Biochemist: This site on an exosome protein from Pyrobaculum puts acidic and basic side chains close to nonpolar ones and stretches of exposed backbone. How does a nanobody satisfy such mixed chemistry?

The target sequence is: MSCPVSLLYARAYIHATEDPDRVIRALKNIVTSRFTVRSARGHYGNLINIIEAKLEDCEALEALKSILARLDDVEFLLMVSGVEGSRLYAKFDKQQAYRGILKISHGDDVIYLEVRMRSLVVKDARNFLSTLREALKR

The starting nanobody is: QLQLVESGGGLVQAGGSMRLSCAASGTISNYVMGWHRQAPGKQRELVAKILFTVAYYDDSVKGRFTISRDNTKNTVYLQMNSLKVEDTAVYYCAAGRINNLDQEYWGQGTQVTVSS

Here is the predicted structure of the unmutated complex.
Amino acid sequence: MSCPVSLLYARAYIHATEDPDRVIRALKNIVTSRFTVRSARGHYGNLINIIEAKLEDCEALEALKSILARLDDVEFLLMVSGVEGSRLYAKFDKQQAYRGILKISHGDDVIYLEVRMRSLVVKDARNFLSTLREALKR
Amino acid sequence: QLQLVESGGGLVQAGGSMRLSCAASGTISNYVMGWHRQAPGKQRELVAKILFTVAYYDDSVKGRFTISRDNTKNTVYLQMNSLKVEDTAVYYCAAGRINNLDQEYWGQGTQVTVSS
Repeated sequence: MSCPVSLLYARAYIHATEDPDRVIRALKNIVTSRFTVRSARGHYGNLINIIEAKLEDCEALEALKSILARLDDVEFLLMVSGVEGSRLYAKFDKQQAYRGILKISHGDDVIYLEVRMRSLVVKDARNFLSTLREALKR
Repeated sequence: QLQLVESGGGLVQAGGSMRLSCAASGTISNYVMGWHRQAPGKQRELVAKILFTVAYYDDSVKGRFTISRDNTKNTVYLQMNSLKVEDTAVYYCAAGRINNLDQEYWGQGTQVTVSS
């Protein structure tokens, strides 16, 4: 009935030094979704745009599967290191994402990903992600 | 389908200023709006883009040109200052929908001629 994933949230900042179409394309290369945009001021008062995608339940699960299928073993291990409880936090290099390449980054120029799994169904998030990814390799 | 109509072009002396307008047939809040230009014998090139309140400029126009938008009038502007002969071109308004960037809308263009 309900999917083991409740939410997939992705976002990127669009700075005045960046072509907005390239950043939007980078985010689209990670997740297929309807996007919304809002304006904000950054830490130093500069204007930025924030582009966001929010998928729920089975759409979130399908988006997660699509991401997992595109990761090599090294990047997958880096991604799962960001599991905290029933949540996954990951950052992708924005420039590589524009080129269609999913590369985990710990820097600041990233696309942010958060995945929320249902703790009553997913007791071990790392094991769930590993099992899910292995099923996609077949 | 979004229709775009440019206005404000014409003849101006080098060093002068000119303001272009682009009227859209519908709501532009979900679009990356932009200006491009095509000089005689050259490829069309980006001038500026704006998404919400954040503007992006080609290096050749930074500090001289300002893109802005008025969402209540569904209009985008290009303020061009310190104009150079090299700025002579047909200027096109363009719109790319955030959720479908491959689908672009273009105006018919307005001629800007900068005389020395």

Structural biologist: Every structure and binding outcome here comes from computation, with no measurement behind it. Numbering is sequential along each chain, not an antibody scheme.

In the binder's CDR2, Lys49 forms salt bridges with target Asp19 and Asp21, Tyr56 lies along target Thr17 to Pro20, and Val54 nestles against target Ala16, Leu47, Ile48 and Asn49. Binder Leu51 and Phe52 meet target Val37. In CDR3, Ile98 and Leu101 cover target Ile24, Asn99 hydrogen-bonds to the backbone of target Phe35, and Asp102 pairs with target Arg25. Each variant is compared with the baseline, the best design so far.

Biochemist: What does the binder substitution Phe52His do?

Structural biologist: It is predicted to strengthen binding and becomes the baseline. Phenylalanine rests on target Val37 and Arg38, while the smaller, more polar histidine keeps only Val37. That lost contact does not explain the gain.

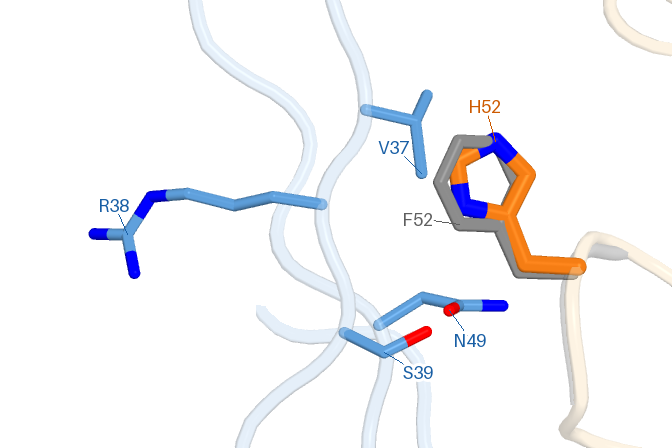
Phe52His beside target Val37, Arg38, Ser39 and Asn49, with the old side chain gray, the new one orange and the target's residues blue. Throughout, dashed lines are the polar contacts of just the one model drawn; some don't hold up in repeat predictions, and the text doesn't count them.

Biochemist: And Val54Thr with Arg97Asp and Ile98Val?

Structural biologist: Together they are predicted to weaken binding, so the baseline stays. Threonine swaps a methyl for a hydroxyl, keeping target Ala16 but losing Leu47, Ile48 and Asn49. In CDR3, Val98 still meets target Ile24 and Val37, and position 97 has no lasting contact either way. Position 54 is the likeliest cause, though it is not isolated.

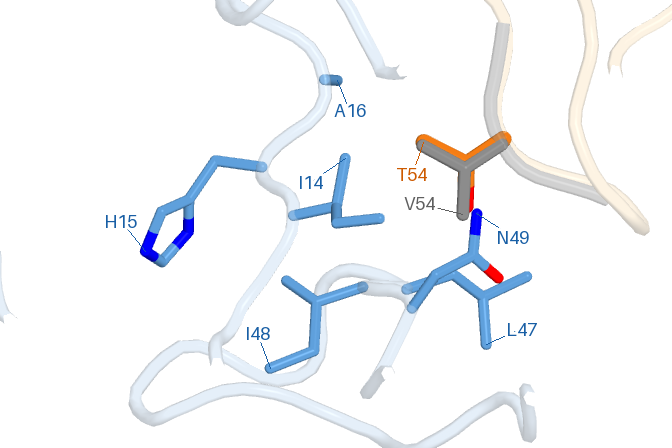
Val54Thr near target Ala16, Leu47, Ile48 and Asn49.

Biochemist: How about Lys49Val with Leu51Phe?

Structural biologist: This pair is predicted to weaken binding greatly, and no reliable pose emerges. Valine cannot replace the lysine's salt bridges to target Asp19 and Asp21, and phenylalanine may crowd target Pro20 and Val37, where leucine fits. Either could be responsible.

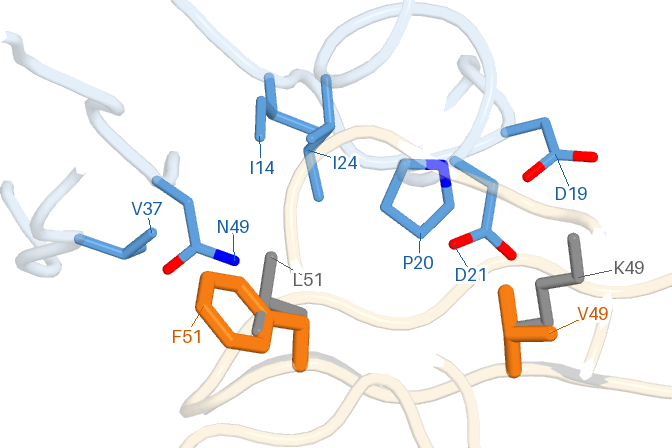
Lys49Val and Leu51Phe laid onto the earlier pose, near target Asp19, Pro20, Asp21 and Val37.

Biochemist: What happens with Val54Asn?

Structural biologist: Predicted binding weakens sharply. Asparagine hydrogen-bonds to the backbone of target Ile14 and His15 and still touches target Asn49, but gives up Ala16, Leu47 and Ile48. The new bonds apparently do not repay the lost packing and the cost of taking an amide out of water.

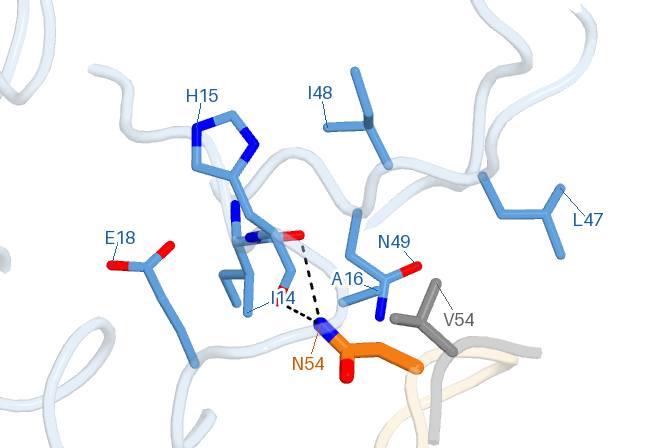
Val54Asn among target Ile14, His15, Ala16 and Leu47 to Asn49.

Biochemist: Take Thr53Asp with Leu101Gln.

Structural biologist: This variant is predicted to strengthen binding, and both substitutions carry forward. Binder position 53 only grazes target Ser39 and Leu47, before and after. Gln101 gives up the leucine's contacts with target Ile24, Arg25 and Lys28, while binder Asp102 gains a salt bridge to that lysine. The new charge pair may help, but neither substitution can take the credit alone.

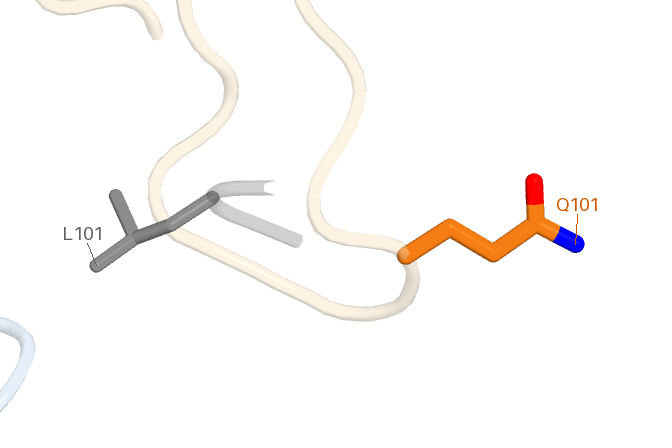
Leu101Gln, with the old binder laid onto the new pose and no target residue close enough to draw.

Biochemist: What about His52Gln with Val54Thr?

Structural biologist: They are predicted to weaken binding substantially. Gln52 preserves the histidine's packing and backbone hydrogen bond at target Val37 and adds target Asn49. Thr54 again retains only target Ala16, and binder Asp102 loses its bridge to target Lys28. The lost packing at 54 is a plausible contributor.

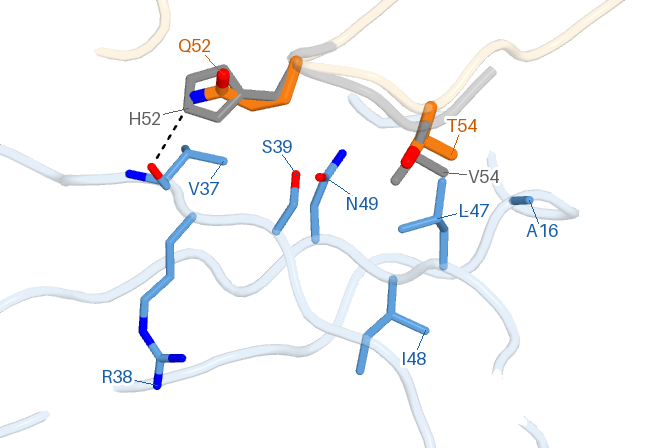
His52Gln and Val54Thr near target Ala16, Val37, Leu47 and Asn49.

Biochemist: And Lys49His, Asp53Gly and Tyr56Leu together?

Structural biologist: Binding is predicted to weaken greatly, with no trustworthy placement of the nanobody. Histidine is shorter than lysine and mostly neutral, so it is probably a poor partner for target Asp19 and Asp21. Leucine lacks the broad ring that covers target Thr17 to Pro20, and glycine may loosen CDR2. These effects cannot be separated.

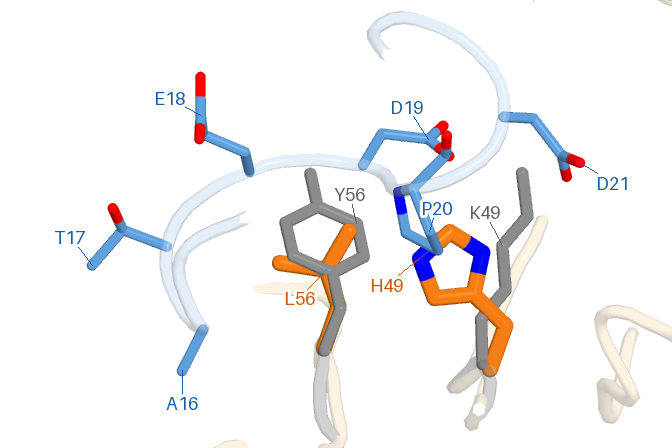
Lys49His and Tyr56Leu laid onto the earlier pose, beside target Ala16 to Asp21.

Biochemist: What comes of His52Leu, Ile98Val and Asp102Pro?

Structural biologist: Again, a large predicted weakening and an uncertain pose. Proline removes the charge that pairs with target Arg25 and Lys28, and it constrains the CDR3 backbone. Valine offers less surface to target Ile24 and Val37, and a leucine side chain cannot hydrogen-bond to the target's backbone. Any of these could contribute.

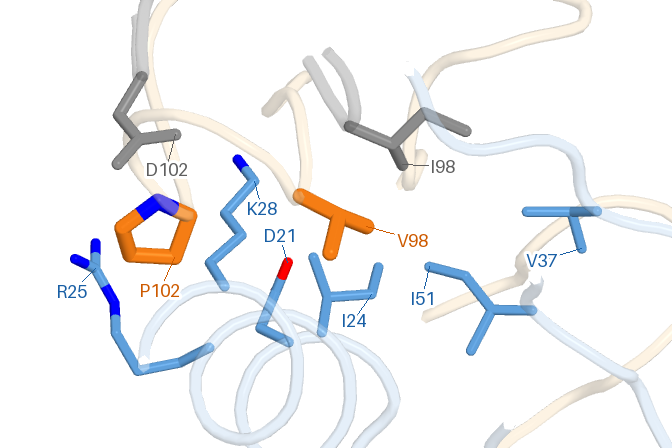
Ile98Val and Asp102Pro laid onto the earlier pose, near target Ile24, Arg25, Lys28 and Val37.

Biochemist: How does Val54Ile with Tyr56Leu fare?

Structural biologist: It is predicted to weaken binding markedly, leaving no dependable structure to inspect. Isoleucine may be too bulky for the valine's niche by target Ala16 and Leu47, or the trouble may be the loss of the tyrosine ring from the neighboring target loop.

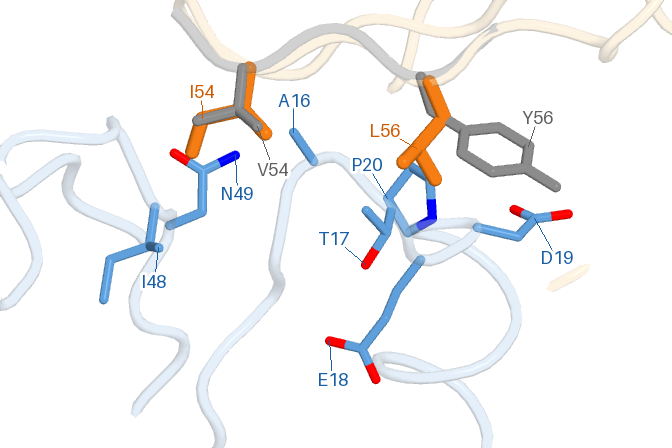
Val54Ile and Tyr56Leu laid onto the earlier pose, near target Ala16 to Pro20, Ile48 and Asn49.

Biochemist: And His52Leu by itself?

Structural biologist: Predicted binding is essentially unchanged, and the baseline keeps histidine. Leucine loses the hydrogen bond to the backbone of target Val37 but lies against both Val37 and Arg38, apparently an even trade. This points to Ile98Val, Asp102Pro or the combination as the problem in the earlier Leu52 variant.

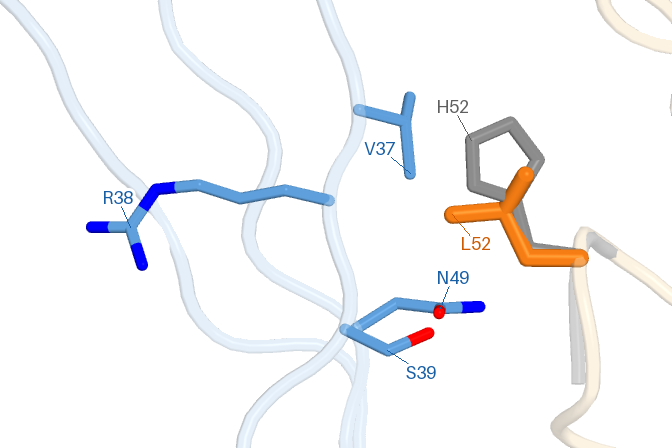
His52Leu beside target Val37, Arg38, Ser39 and Asn49.

Biochemist: What does Tyr56Lys do?

Structural biologist: On its own it is predicted to weaken binding severely, and the pose becomes unreliable. A positive charge might seem suited to target Glu18 and Asp19, but tyrosine lies across those residues and their neighbors Thr17 and Pro20. I infer that its broad surface matters more here than a complementary charge.

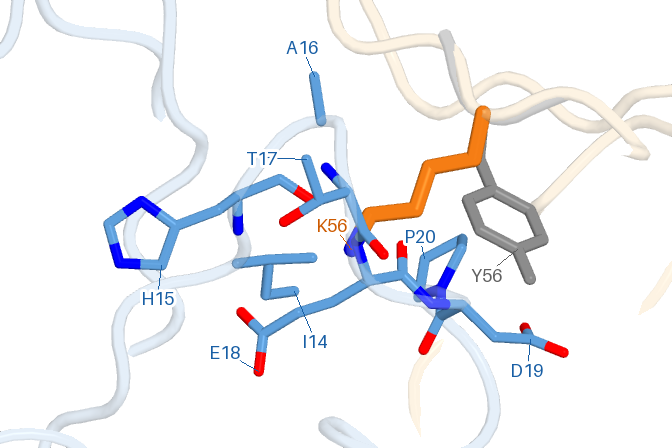
Tyr56Lys laid onto the earlier pose, along target Ile14 to Pro20.

Biochemist: And Asn100Asp with Asp102Pro?

Structural biologist: The pair is predicted to weaken binding greatly, with no credible pose. Binder Asn100 has no persistent target contact to lose, whereas Asp102 bridges to target Arg25 and Lys28. Suspicion falls on the proline again, although it never appears alone.

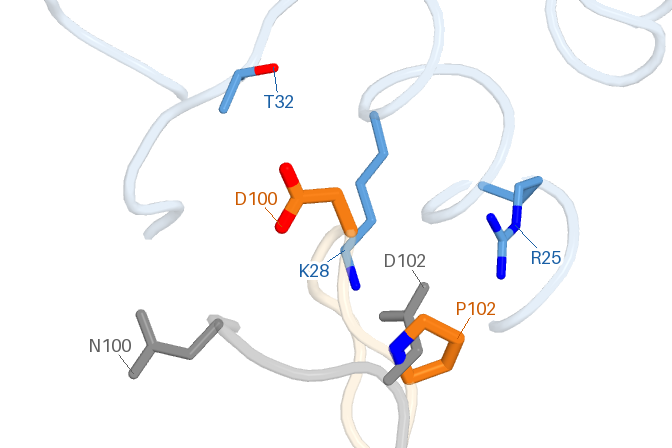
Asn100Asp and Asp102Pro laid onto the earlier pose, near target Arg25, Lys28 and Thr32.

Biochemist: What about Gly96Arg?

Structural biologist: It is predicted to strengthen binding and joins the baseline. Glycine at this CDR3 position makes no stable contact, but arginine reaches target Asp21, touching it and forming a salt bridge. Binder Gln101 now hydrogen-bonds to that aspartate and meets target Ile24 and Lys28. These gains seem to outweigh the loss of the bridge between binder Asp102 and target Lys28.

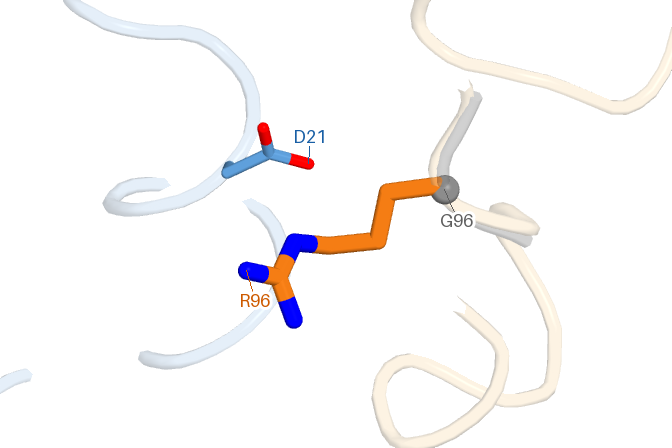
Gly96Arg beside target Asp21.

Biochemist: How about Ala55Gly with Asn99Ser?

Structural biologist: Binding is predicted to weaken. Ser99 keeps the hydrogen bond to the backbone of target Phe35 but no longer rests on Arg34, and Gly55 loses a glancing contact with target Ala16. Elsewhere, binder His52 gains target Arg38 and binder Tyr56 gains target Ile14, while binder Val32, Lys49 and Val54 lose packing against target Pro20, Asp19 and Ala16, respectively. A more flexible CDR2 may be settling differently, but either substitution could matter.

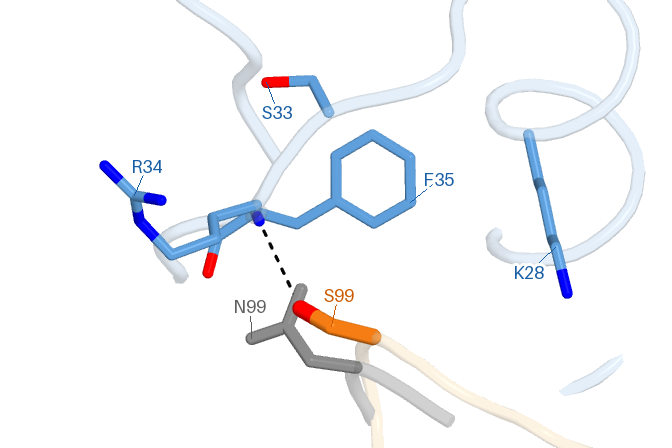
Asn99Ser near target Lys28, Ser33, Arg34 and Phe35.

Biochemist: And His52Leu with Arg97Asp and Asn100Asp?

Structural biologist: This combination is predicted to strengthen binding and becomes the baseline. Leu52 spreads over target Val37, Arg38 and Asn49, where histidine meets only Val37. Position 97 still has no steady partner, position 100 still just brushes target Lys28, and binder Arg96 loses its packing against target Asp21. Since His52Leu alone is neutral on an earlier baseline, a more negative CDR3 near the target's basic residues may contribute, but the contacts do not settle it.

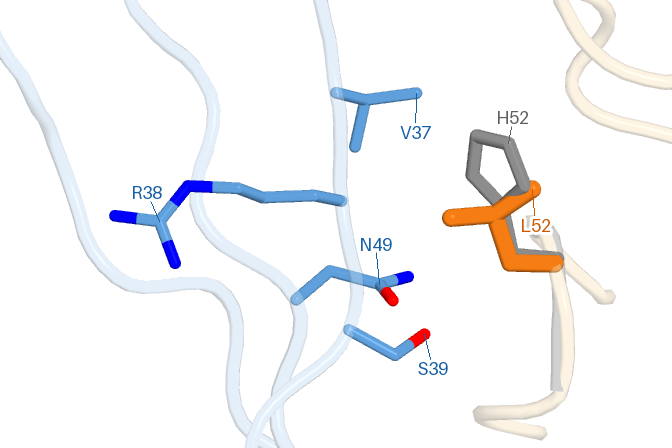
His52Leu with target Val37, Arg38, Ser39 and Asn49.

Biochemist: What happens with Val54Ser?

Structural biologist: A large weakening of binding is predicted. Serine hydrogen-bonds to target Asn49 and the backbone of Ile14 and His15, and neighboring binder residues gain hydrogen bonds too. Yet of the valine's packing only target Ala16 remains, and binder Val32, Lys49 and Tyr56 also lose some packing. As with asparagine, added polar bonds seem a poor exchange for a snug nonpolar fit.

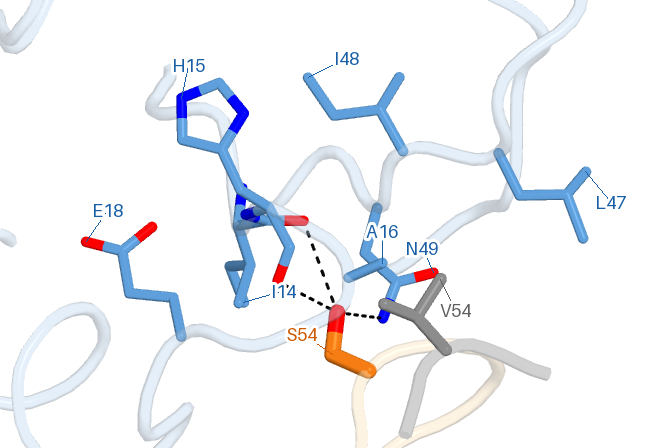
Val54Ser among target Ile14, His15, Ala16 and Leu47 to Asn49.

Biochemist: Take Asp53Ala with Tyr56Glu.

Structural biologist: They are predicted to weaken binding. Position 53 still only skims target Ser39 and Leu47. Glu56 keeps target Glu18 and Asp19 but loses Thr17 and Pro20, and puts its negative charge close to that of Asp19. Reduced coverage and repulsion are the likely reasons.

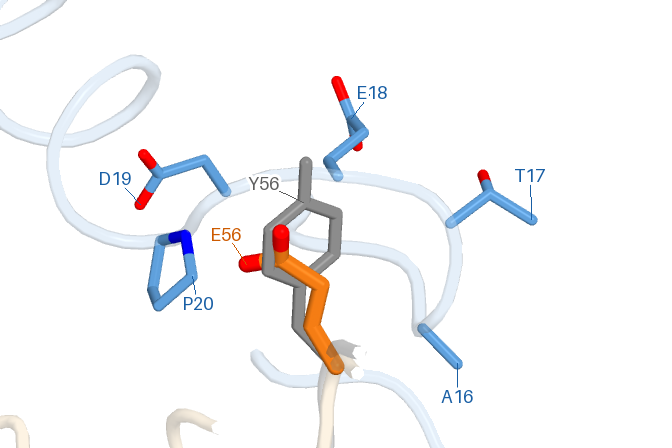
Tyr56Glu along target Ala16 to Pro20.

Biochemist: And Leu51Ile?

Structural biologist: It is predicted to weaken binding, so leucine stays. Isoleucine keeps target Val37, adds Pro20 and preserves its own backbone's hydrogen bond to target Asn49. Binder Asp53 gains a hydrogen bond to target Ser39, while binder Leu52 loses target Asn49. Branching nearer the backbone may shift the loop, but the contacts give no clear explanation.

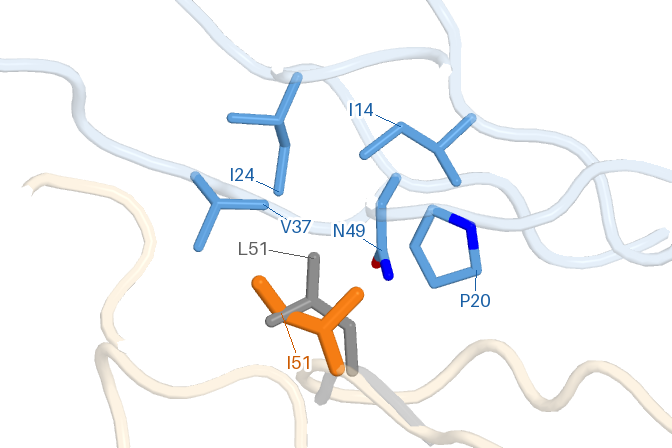
Leu51Ile near target Ile14, Pro20, Ile24, Val37 and Asn49.

Biochemist: Which design comes out best overall?

Structural biologist: The one carrying Phe52Leu, Thr53Asp, Gly96Arg, Arg97Asp, Asn100Asp and Leu101Gln. It is predicted to bind far more strongly than the start, with a confidently modelled interface.

Its sequence is: QLQLVESGGGLVQAGGSMRLSCAASGTISNYVMGWHRQAPGKQRELVAKILLDVAYYDDSVKGRFTISRDNTKNTVYLQMNSLKVEDTAVYYCAARDINDQDQEYWGQGTQVTVSS

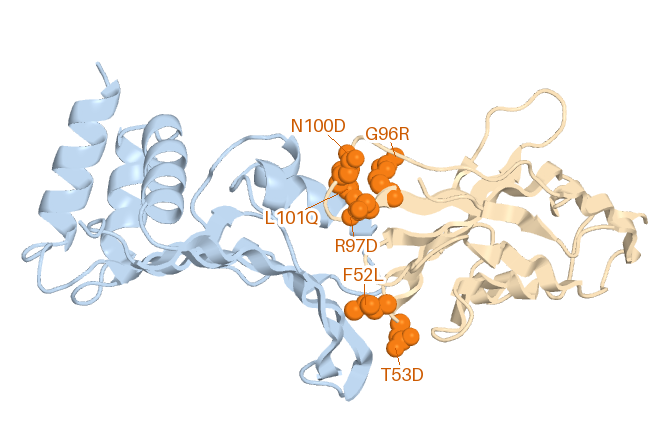
The whole final complex, with the target pale blue, the binder pale orange and the side chains that differ from the start as orange spheres.

Biochemist: So what does this target want from a binder?

Structural biologist: The predictions favor close packing in CDR2: compact, nonpolar Val54 against target Ala16 and Leu47 to Asn49, aromatic Tyr56 across target Thr17 to Pro20, and Leu51 on target Val37. Binder position 52 is more tolerant, accepting histidine or leucine.

They also favor positive charge facing target Asp19 and Asp21, supplied by binder Lys49 and Arg96, though only the arginine's effect is isolated. In CDR3, the favored design keeps nonpolar Ile98 on target Ile24 and Val37, Asn99 at the backbone of target Phe35, and Gln101 at target Asp21. Acidic residues at binder positions 97, 100 and 102 have support only from combined substitutions.

The predictions argue against polar side chains at binder position 54, even when they add hydrogen bonds, against giving up the ring at 56, and against isoleucine at 51. With less certainty, they also disfavor removing Lys49 or putting proline at 102.